Editing an antibody Fv against a carrier domain-containing protein

The target was a carrier domain-containing protein, possibly represented here by just one domain. The antibody's site combined a helical surface and its neighboring loop with part of the arginine-rich N-terminal segment.

Target sequence: MALTPHAAGRHRVRERRSATMSTAEEISTLLVANFGTDPLAIAPEVSLRHLRLDSLALEELRLIIEDRMGVDLDDVQLSSRDTVGRLVDLVHRKAAA

Starting Fv: VH: EVQLVESGGGLVQPGGSLRLSCAASGFTLSYYAMHWVRQAPGKGLEWVASIDISSGTTYYADSVKGRFTISADTSKNTAYLQMNSLRAEDTAVYYCARLYTWSIPDVFDYWGQGTLVTVSS VL: DIQMTQSPSSLSASVGDRVTITCRASQSIGDKLAWYQQKPGKAPKLLIYSASSLASGVPSRFSGSRSGTDFTLTISSLQPEDFATYYCQQLYDTSSYTFGQGTKVEIK

In silico complex, binder last:
């Protein structure tokens, strides 16, 4: 996935160090839209359990990510103890393959 | 539990120096930007300095540029503000604040309780 | 630097009143604006982010809106705990995160 241009001028838009950060935005949008997650509660060190995603919600999340982002997550096991950061890394790797 | 605890404030003479610390717990500094915001007695909030922990990029308000240095030590999960050549107008409560920059929106979502710096002759 | 001009500097209001505070940016900042509430002796508390999004735990009587470079914080029915000072902040120019000068809301 290619990086998009940022806003013009001297103004700093949050820099993306890698496509992982773009993947983070996509997954965060899905969490907010589909699970009602507080956007400010989403952070790389936060567990999916702290976002109140039980095992059924995690399976739903897997399917939504596969559908919306066009990745195959069949061989990925998600646990409620996984962090958002690890989820983003896993999806990013699958999207880059 | 996200917490920010400032320390290092006190009374100092003009021209003196102080170093403020902001100890963070409940999150990892390297994923965020950290800021210092000050408030002179009876006055409004004034942004002072920022550091993007991952890139090391720093920015300063014009009023403190050249005199103050923001830094961080990720091994201690702590941000710092080195204040040199202090002036009476630097007298303020100094807050550290976390800038949420993960996945937008940008906002100062957690603040410490502040530490008072008094610069008086 | 982007200047944030708040008005009014202070206002007096009664419990139950609708209160409107405005903040004007000196240039376009998109939706990169936050509103904070500060009570004496306390750190600021986030109310609104991204111009109009309500922070978690903030009562629904608070709302934010944007028209161009004009931003508005509205309290639909003022409560006793809402007497405080309110600040806007632009978060567009990351080299200078400027605040408005504040609006003190006092009991009439």
């Amino acid at each position: 996935m290619a990086l998009t241009p940022h806003a013009a001028g001297r103004h700093r838009v949050r820099e993306r160090r890698s496509a992982t950060m773009s993947t983070a935005e996509e997954i965060s949008t899905l969490l907010v839209a589909n699970f009602g997650t507080d956007p400010l509660a989403i952070a790389p060190e936060v567990s999916l359990r702290h976002l109140r995603l039980d095992s059924l919600a995690l399976e739903e999340l897997r399917l939504i990510i596969e559908d919306r982002m066009g990745v195959d997550l069949d061989d990925v096991q998600l646990s409620s103890r996984d962090t958002v950061g690890r989820l983003v890394d896993l999806v990013h790797r699958k999207a880059a393959a | 539990e996200v917490q920010l605890v400032e320390s290092g404030g006190g009374l100092v003479q003009p021209g003196g120096s102080l170093r403020l610390s902001c100890a963070a717990s409940g999150f990892t500094l390297s994923y965020y930007a950290m800021h210092w915001v000050r408030q002179a007695p009876g006055k409004g909030l004034e942004w002072v300095a920022s550091i993007d922990i991952s890139s090391g990029t720093t920015y300063y308000a014009d009023s403190v540029k050249g005199r103050f240095t923001i830094s961080a030590d990720t091994s201690k999960n702590t941000a710092y503000l080195q204040m040199n050549s202090l002036r009476a107008e630097d007298t303020a409560v100094y807050y550290c604040a976390r800038l949420y920059t993960w996945s937008i929106p940008d906002v100062f979502d957690y603040w410490g309780q502040g530490t008072l710096v008094t610069v008086s002759s | 630097d982007i200047q944030m001009t708040q008005s009014p500097s202070s206002l007096s209001a009664s419990v139950g009143d609708r209160v409107t505070i405005t903040c004007r940016a000196s240039q376009s900042i998109g939706d990169k604006l936050a509103w904070y509430q500060q009570k004496p002796g306390k750190a600021p508390k986030l109310l609104i982010y991204s111009a109009s999004s309500l922070a978690s735990g903030v009562p629904s009587r608070f709302s934010g809106s944007r028209s161009g470079t004009d931003f508005t914080l509205t309290i639909s029915s003022l409560q006793p705990e809402d007497f405080a000072t309110y600040y806007c902040q632009q978060l567009y120019d990351t080299s200078s995160y400027t605040f408005g000068q504040g609006t003190k809301v006092e009991i009439k």

None of these antibodies was made or assayed, so every structure and binding effect described is a prediction. Residues are numbered sequentially along each chain, without an antibody numbering scheme.

At the start, heavy-chain Tyr100, Trp102, Ser103 and Pro105 in CDR-H3 lay against the target between Met21 and Pro44. Heavy-chain Tyr31 and Tyr32 met target Pro44 and Glu45, and light-chain Tyr49 rested on target Leu40. Each design was built on the reference, meaning the best design so far, and compared with it.

1. Light-chain p.Tyr92Asp, in CDR-L3, left predicted affinity about the same. The tyrosine had only grazed target Ala7, and the aspartate found no steady partner as the pose shifted. Giving up the ring probably cost little because it had been doing little. The starting Fv remained the reference.

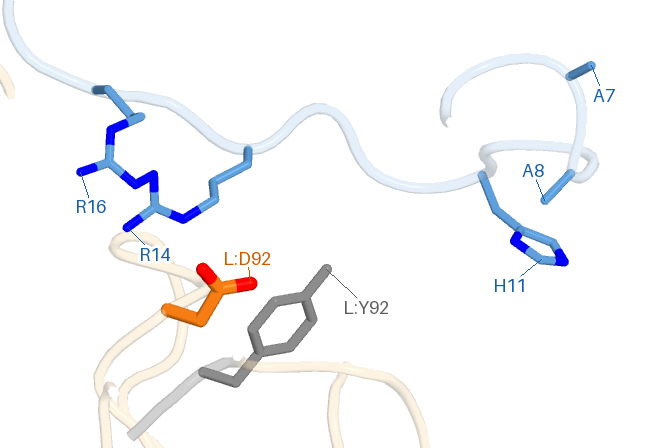
Light-chain p.Tyr92Asp near target Ala7, His11 and Arg14, with the old side chain in gray, the new one in orange and target residues in blue. Only one of the repeated predictions is pictured each time, with dashes for its possible hydrogen bonds; the text follows the consensus of the predictions, so the two can differ.

2. Heavy-chain p.Tyr31Asp with light-chain p.Tyr97Arg was computed to be unfavorable. Tyr31, in CDR-H1, had packed against target Pro44, while Tyr97, in CDR-L3, had no steady target contact. The new complex could not be placed reliably. Replacing a ring that suits proline with an acid near target Glu45 may have hurt, but the arginine could also have been responsible. Neither edit was kept.

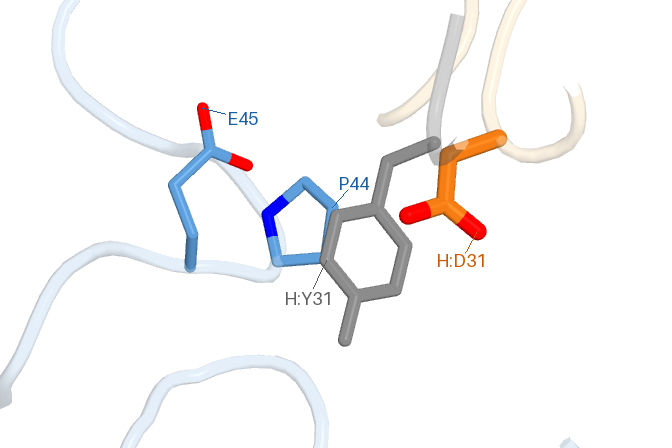
Heavy-chain p.Tyr31Asp beside target Pro44 and Glu45.

3. With heavy-chain p.Tyr100Arg and light-chain p.Thr94Ser, predicted affinity was much higher. Tyr100 had hydrogen-bonded to the backbone of target Pro39 and Ile42 and packed on Leu40 and Ile42. Arginine retained those bonds and the Leu40 packing, and also bonded to the Leu40 backbone. Its guanidinium group is well suited to donating hydrogen bonds to a loop's exposed carbonyls. In CDR-L3, Thr94 had brushed target Arg12, whereas serine bonded to the backbone of Arg14 and Glu15.

The pose also moved: heavy-chain Tyr31 gained packing on target His6 and Glu45, and heavy-chain Trp102 exchanged target Ile42 for Gly9. Neither edit could be credited alone, and both entered the new reference.

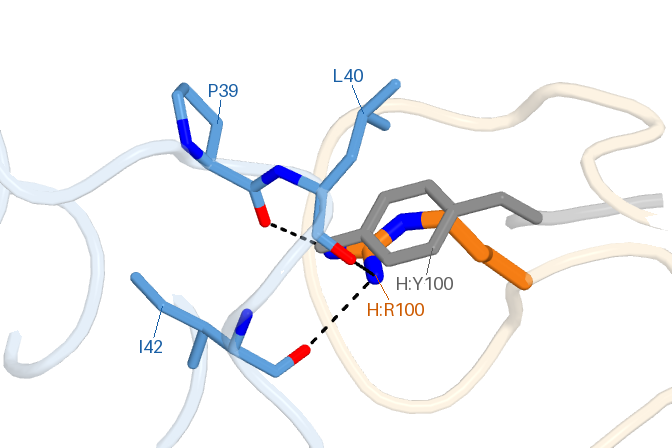
Heavy-chain p.Tyr100Arg beside target Pro39, Leu40 and Ile42.

4. Heavy-chain p.Ser103Lys was expected to hurt badly. This CDR-H3 serine had sat against target Ala24, hydrogen-bonding to that residue's backbone and to Ser28, while its own backbone bonded to target Arg10. Lysine yielded no trustworthy pose. A long, charged chain probably could not fit where a short hydroxyl-bearing one had tucked against the helix, and serine stayed.

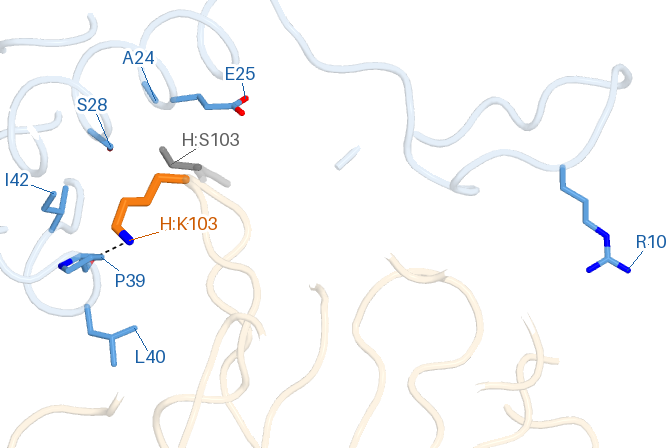
Heavy-chain p.Ser103Lys near target Arg10, Ala24, Glu25 and Ser28.

5. Heavy-chain p.Ser54Thr plus light-chain p.Tyr92His was computed to be roughly neutral. In CDR-H2, a glancing contact with target His11 became packing on His6. The light-chain histidine skimmed target Glu15, where tyrosine had skimmed Glu15 and Arg16. Meanwhile, heavy-chain Tyr31 lost its packing on target Glu45, and heavy-chain Arg100 its bond to the target Leu40 backbone. Small gains and losses may have canceled, and the reference stood.

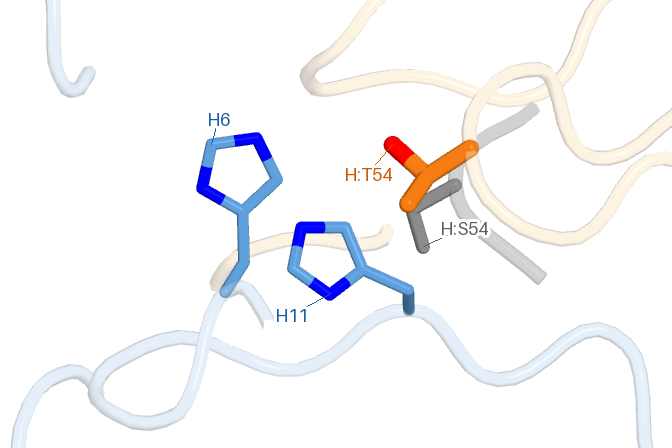
Heavy-chain p.Ser54Thr near target His6 and His11.

6. Predicted affinity hardly moved with light-chain p.Asp93Ala. The CDR-L3 aspartate had been close to the like charge of target Glu15, which alanine only brushed. Heavy-chain Asp52 also formed a salt bridge with target Arg12. Both changes looked helpful, so the contacts did not explain the flat result. The edit was not retained.

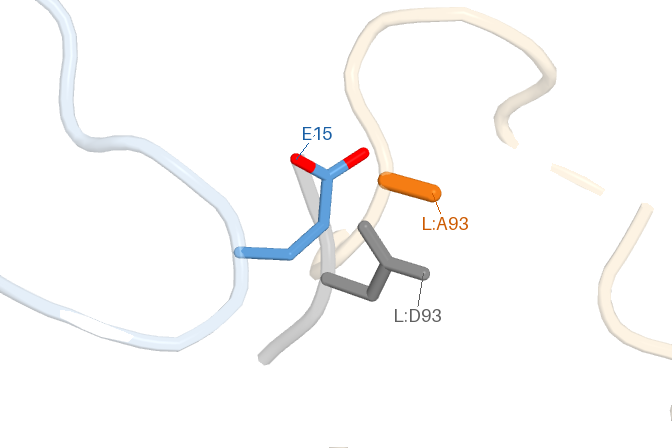
Light-chain p.Asp93Ala beside target Glu15.

7. Heavy-chain p.Arg100Ser was computed to be strongly unfavorable. Arginine had bonded to the backbone of target Pro39, Leu40 and Ile42 and packed on Leu40, but the serine version could not be positioned with confidence. Both tyrosine and arginine had reached this loop, so serine was probably too short, despite its ability to donate a hydrogen bond. Arg100 remained.

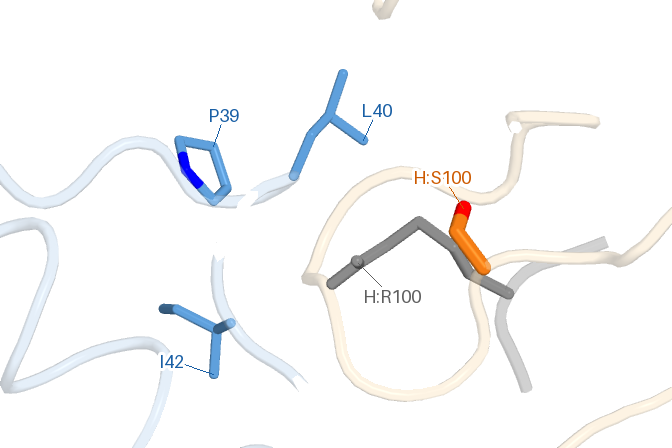
Heavy-chain p.Arg100Ser near target Pro39, Leu40 and Ile42.

8. The pairing of heavy-chain p.Ala33Leu and p.Asp106Ser gave lower predicted affinity. Ala33, in CDR-H1, had lightly touched target Val13, while leucine made no steady contact. In CDR-H3, Asp106's salt bridge with target Arg10 gave way to a serine hydrogen bond with Arg17. As the pose shifted, heavy-chain Tyr31 lost target His6 and Glu45, and heavy-chain Trp102 lost target Gly9. Either edit might have caused the decline, and both were dropped.

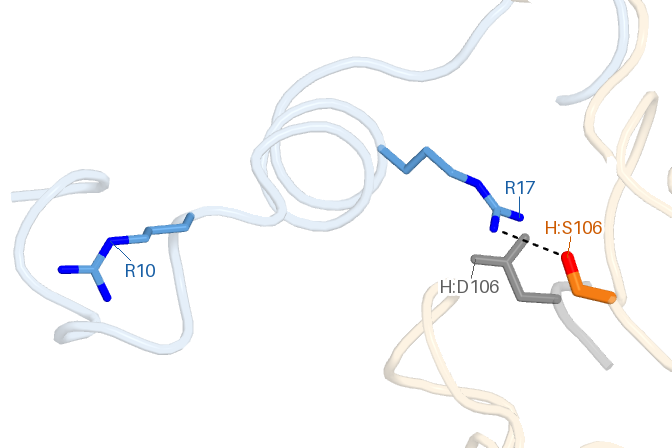
Heavy-chain p.Asp106Ser with target Arg10 and Arg17.

9. Light-chain p.Tyr49Met was expected to hurt. This framework tyrosine had packed on target Leu40, and methionine reached both Leu40 and Pro39. Light-chain Ser56 gained a hydrogen bond to target Asp38, but heavy-chain Tyr32 lost its bond to target Glu45. That loss, or the exchange of a rigid ring for a flexible chain, may have outweighed the added contacts. Tyrosine was retained.

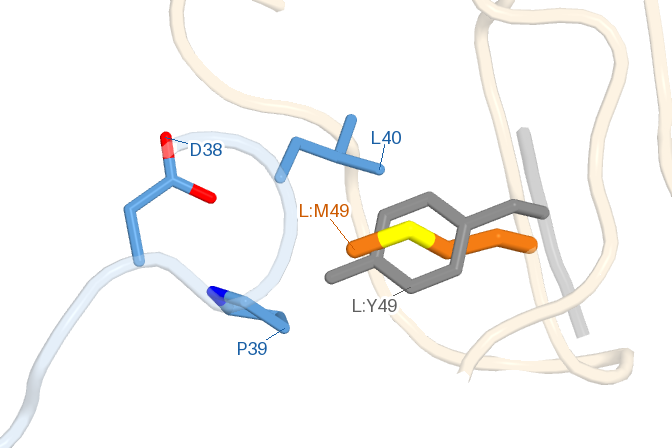
Light-chain p.Tyr49Met beside target Asp38, Pro39 and Leu40.

10. Heavy-chain p.Ser103Thr raised predicted affinity. Like serine, threonine packed on target Ala24 and hydrogen-bonded to its backbone and to Ser28. In the shifted pose, heavy-chain Pro105 gained packing on target Pro39, while heavy-chain Tyr31 lost target Glu45. Target Arg10 lost its backbone bonds with heavy-chain residues 102 and 103 and its salt bridge with heavy-chain Asp106.

Threonine preserved the hydroxyl and added only a methyl group, plausibly filling a space too tight for lysine. The improvement also suggested that those Arg10 contacts were dispensable. This became the reference.

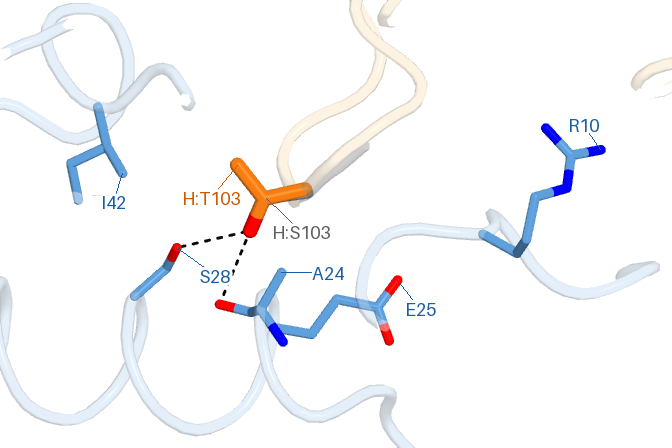
Heavy-chain p.Ser103Thr near target Arg10, Ala24 and Ser28.

11. Heavy-chain p.Ser55Asp was expected to make little difference. Neither residue at this CDR-H2 position held a steady target contact, although the pose shifted. An added negative charge apparently offered nothing without a partner, and it was not carried forward.

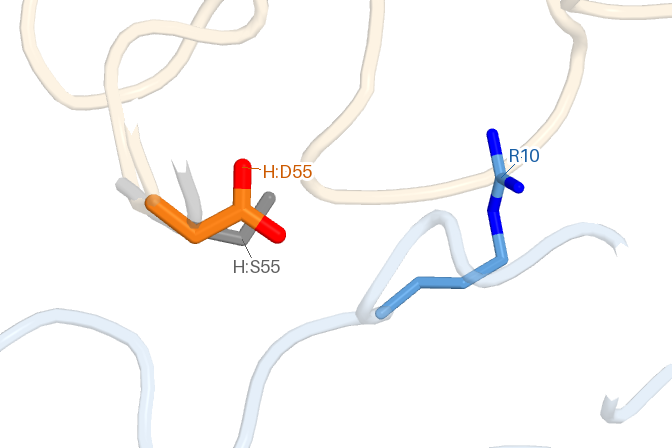
Heavy-chain p.Ser55Asp with target Arg10.

12. Heavy-chain p.Asp106Tyr was computed to be favorable. In the reference, the aspartate no longer had a steady target contact. Tyrosine hydrogen-bonded to target Glu25, with some movement of the pose. A larger, neutral side chain could presumably reach this acidic part of the helix without the repulsion an aspartate would face. The edit joined the reference.

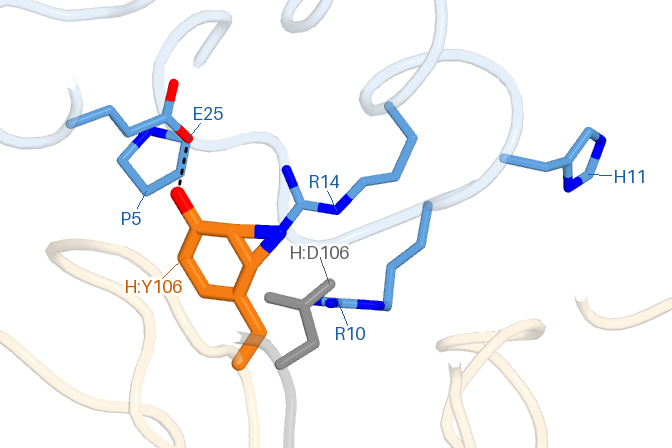
Heavy-chain p.Asp106Tyr among target Arg10, Arg14 and Glu25.

13. Predicted affinity was about level after heavy-chain p.Tyr59Trp. The CDR-H2 tyrosine had no steady target contact, and tryptophan merely grazed target Leu3 and Arg10 in a shifted pose. The bigger ring probably buried too little surface to matter, so the reference was unchanged.

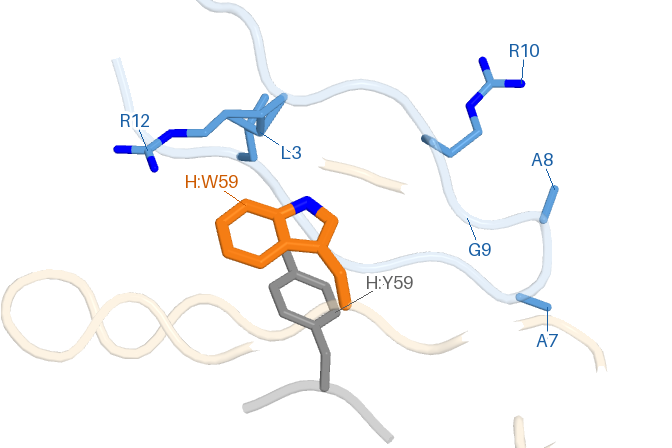
Heavy-chain p.Tyr59Trp near target Leu3 and Arg10.

14. Heavy-chain p.Tyr106Phe was computed to be close to neutral. The pose shifted, and packing on target Glu25 replaced the hydrogen bond to it. Since the hydroxyl proved expendable, tyrosine's advantage over aspartate probably came from the ring, the removal of negative charge, or both. Tyr106 stayed in the reference.

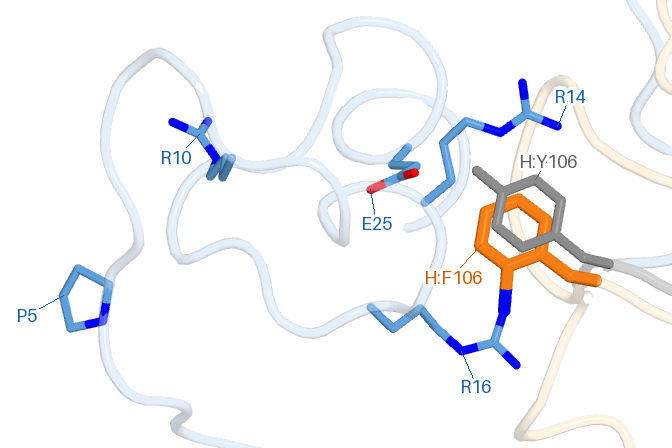
Heavy-chain p.Tyr106Phe near target Arg10, Arg14 and Glu25.

15. Light-chain p.Leu91Ile left predicted affinity essentially unchanged. Neither isomer made a steady target contact from this CDR-L3 position, so moving the side-chain branch probably had little bearing on the interface. The edit was not kept.

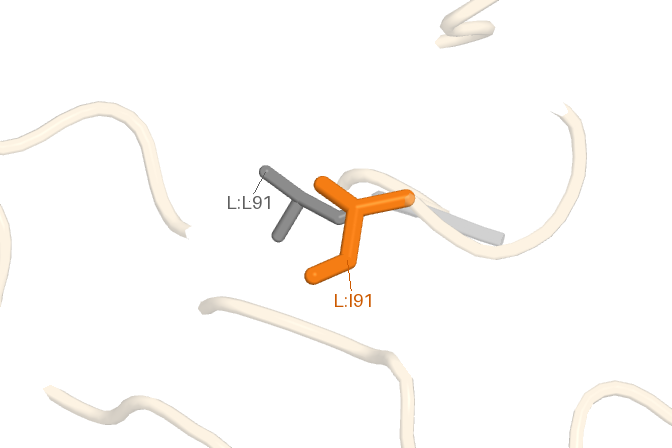
Light-chain p.Leu91Ile, with no target residue close enough to be drawn.

The best design overall was design 12, carrying heavy-chain p.Tyr100Arg, p.Ser103Thr and p.Asp106Tyr with light-chain p.Thr94Ser. Its predicted affinity was much higher than that of the starting Fv, and its interface was modelled with confidence.

Final Fv: VH: EVQLVESGGGLVQPGGSLRLSCAASGFTLSYYAMHWVRQAPGKGLEWVASIDISSGTTYYADSVKGRFTISADTSKNTAYLQMNSLRAEDTAVYYCARLRTWTIPYVFDYWGQGTLVTVSS VL: DIQMTQSPSSLSASVGDRVTITCRASQSIGDKLAWYQQKPGKAPKLLIYSASSLASGVPSRFSGSRSGTDFTLTISSLQPEDFATYYCQQLYDSSSYTFGQGTKVEIK

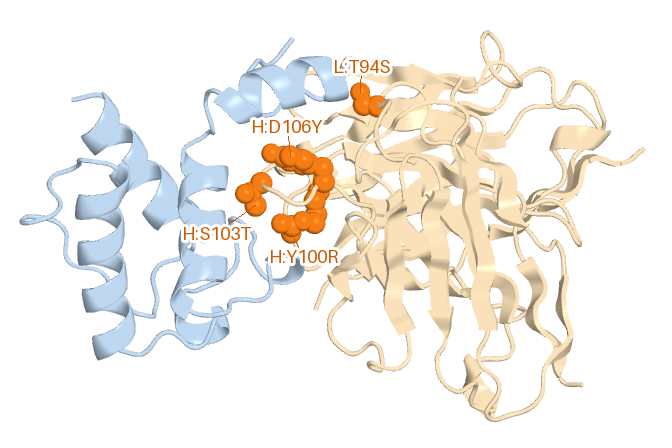
The whole final complex, with the target in pale blue, the binder in pale orange and side chains that differ from the start as orange spheres.

The predictions favored an interface led by CDR-H3. Heavy-chain position 100 called for a long hydrogen-bond donor such as arginine, reaching the backbone of target Pro39, Leu40 and Ile42. Heavy-chain 103 suited a small hydroxyl-bearing residue, preferably threonine, against target Ala24 and Ser28. Heavy-chain 106 did well with tyrosine or phenylalanine beside target Glu25.

Around these, heavy-chain Trp102 packed on target Ala24, Ala43, Pro44, Val84, Gly85 and Val88, while heavy-chain Ile104 and Pro105 covered target Glu25, Pro39 and Leu40, although none of the three was varied. The models also supported keeping heavy-chain Tyr31 and Tyr32 at target Pro44 and Glu45, and light-chain Tyr49 on target Leu40.

Peripheral edits in CDR-H2 and at light-chain 91 to 93 offered little predicted benefit. The clearest changes to avoid were shortening heavy-chain 100 to serine, putting a long charged residue at heavy-chain 103, and replacing the light-chain Tyr49 ring with methionine.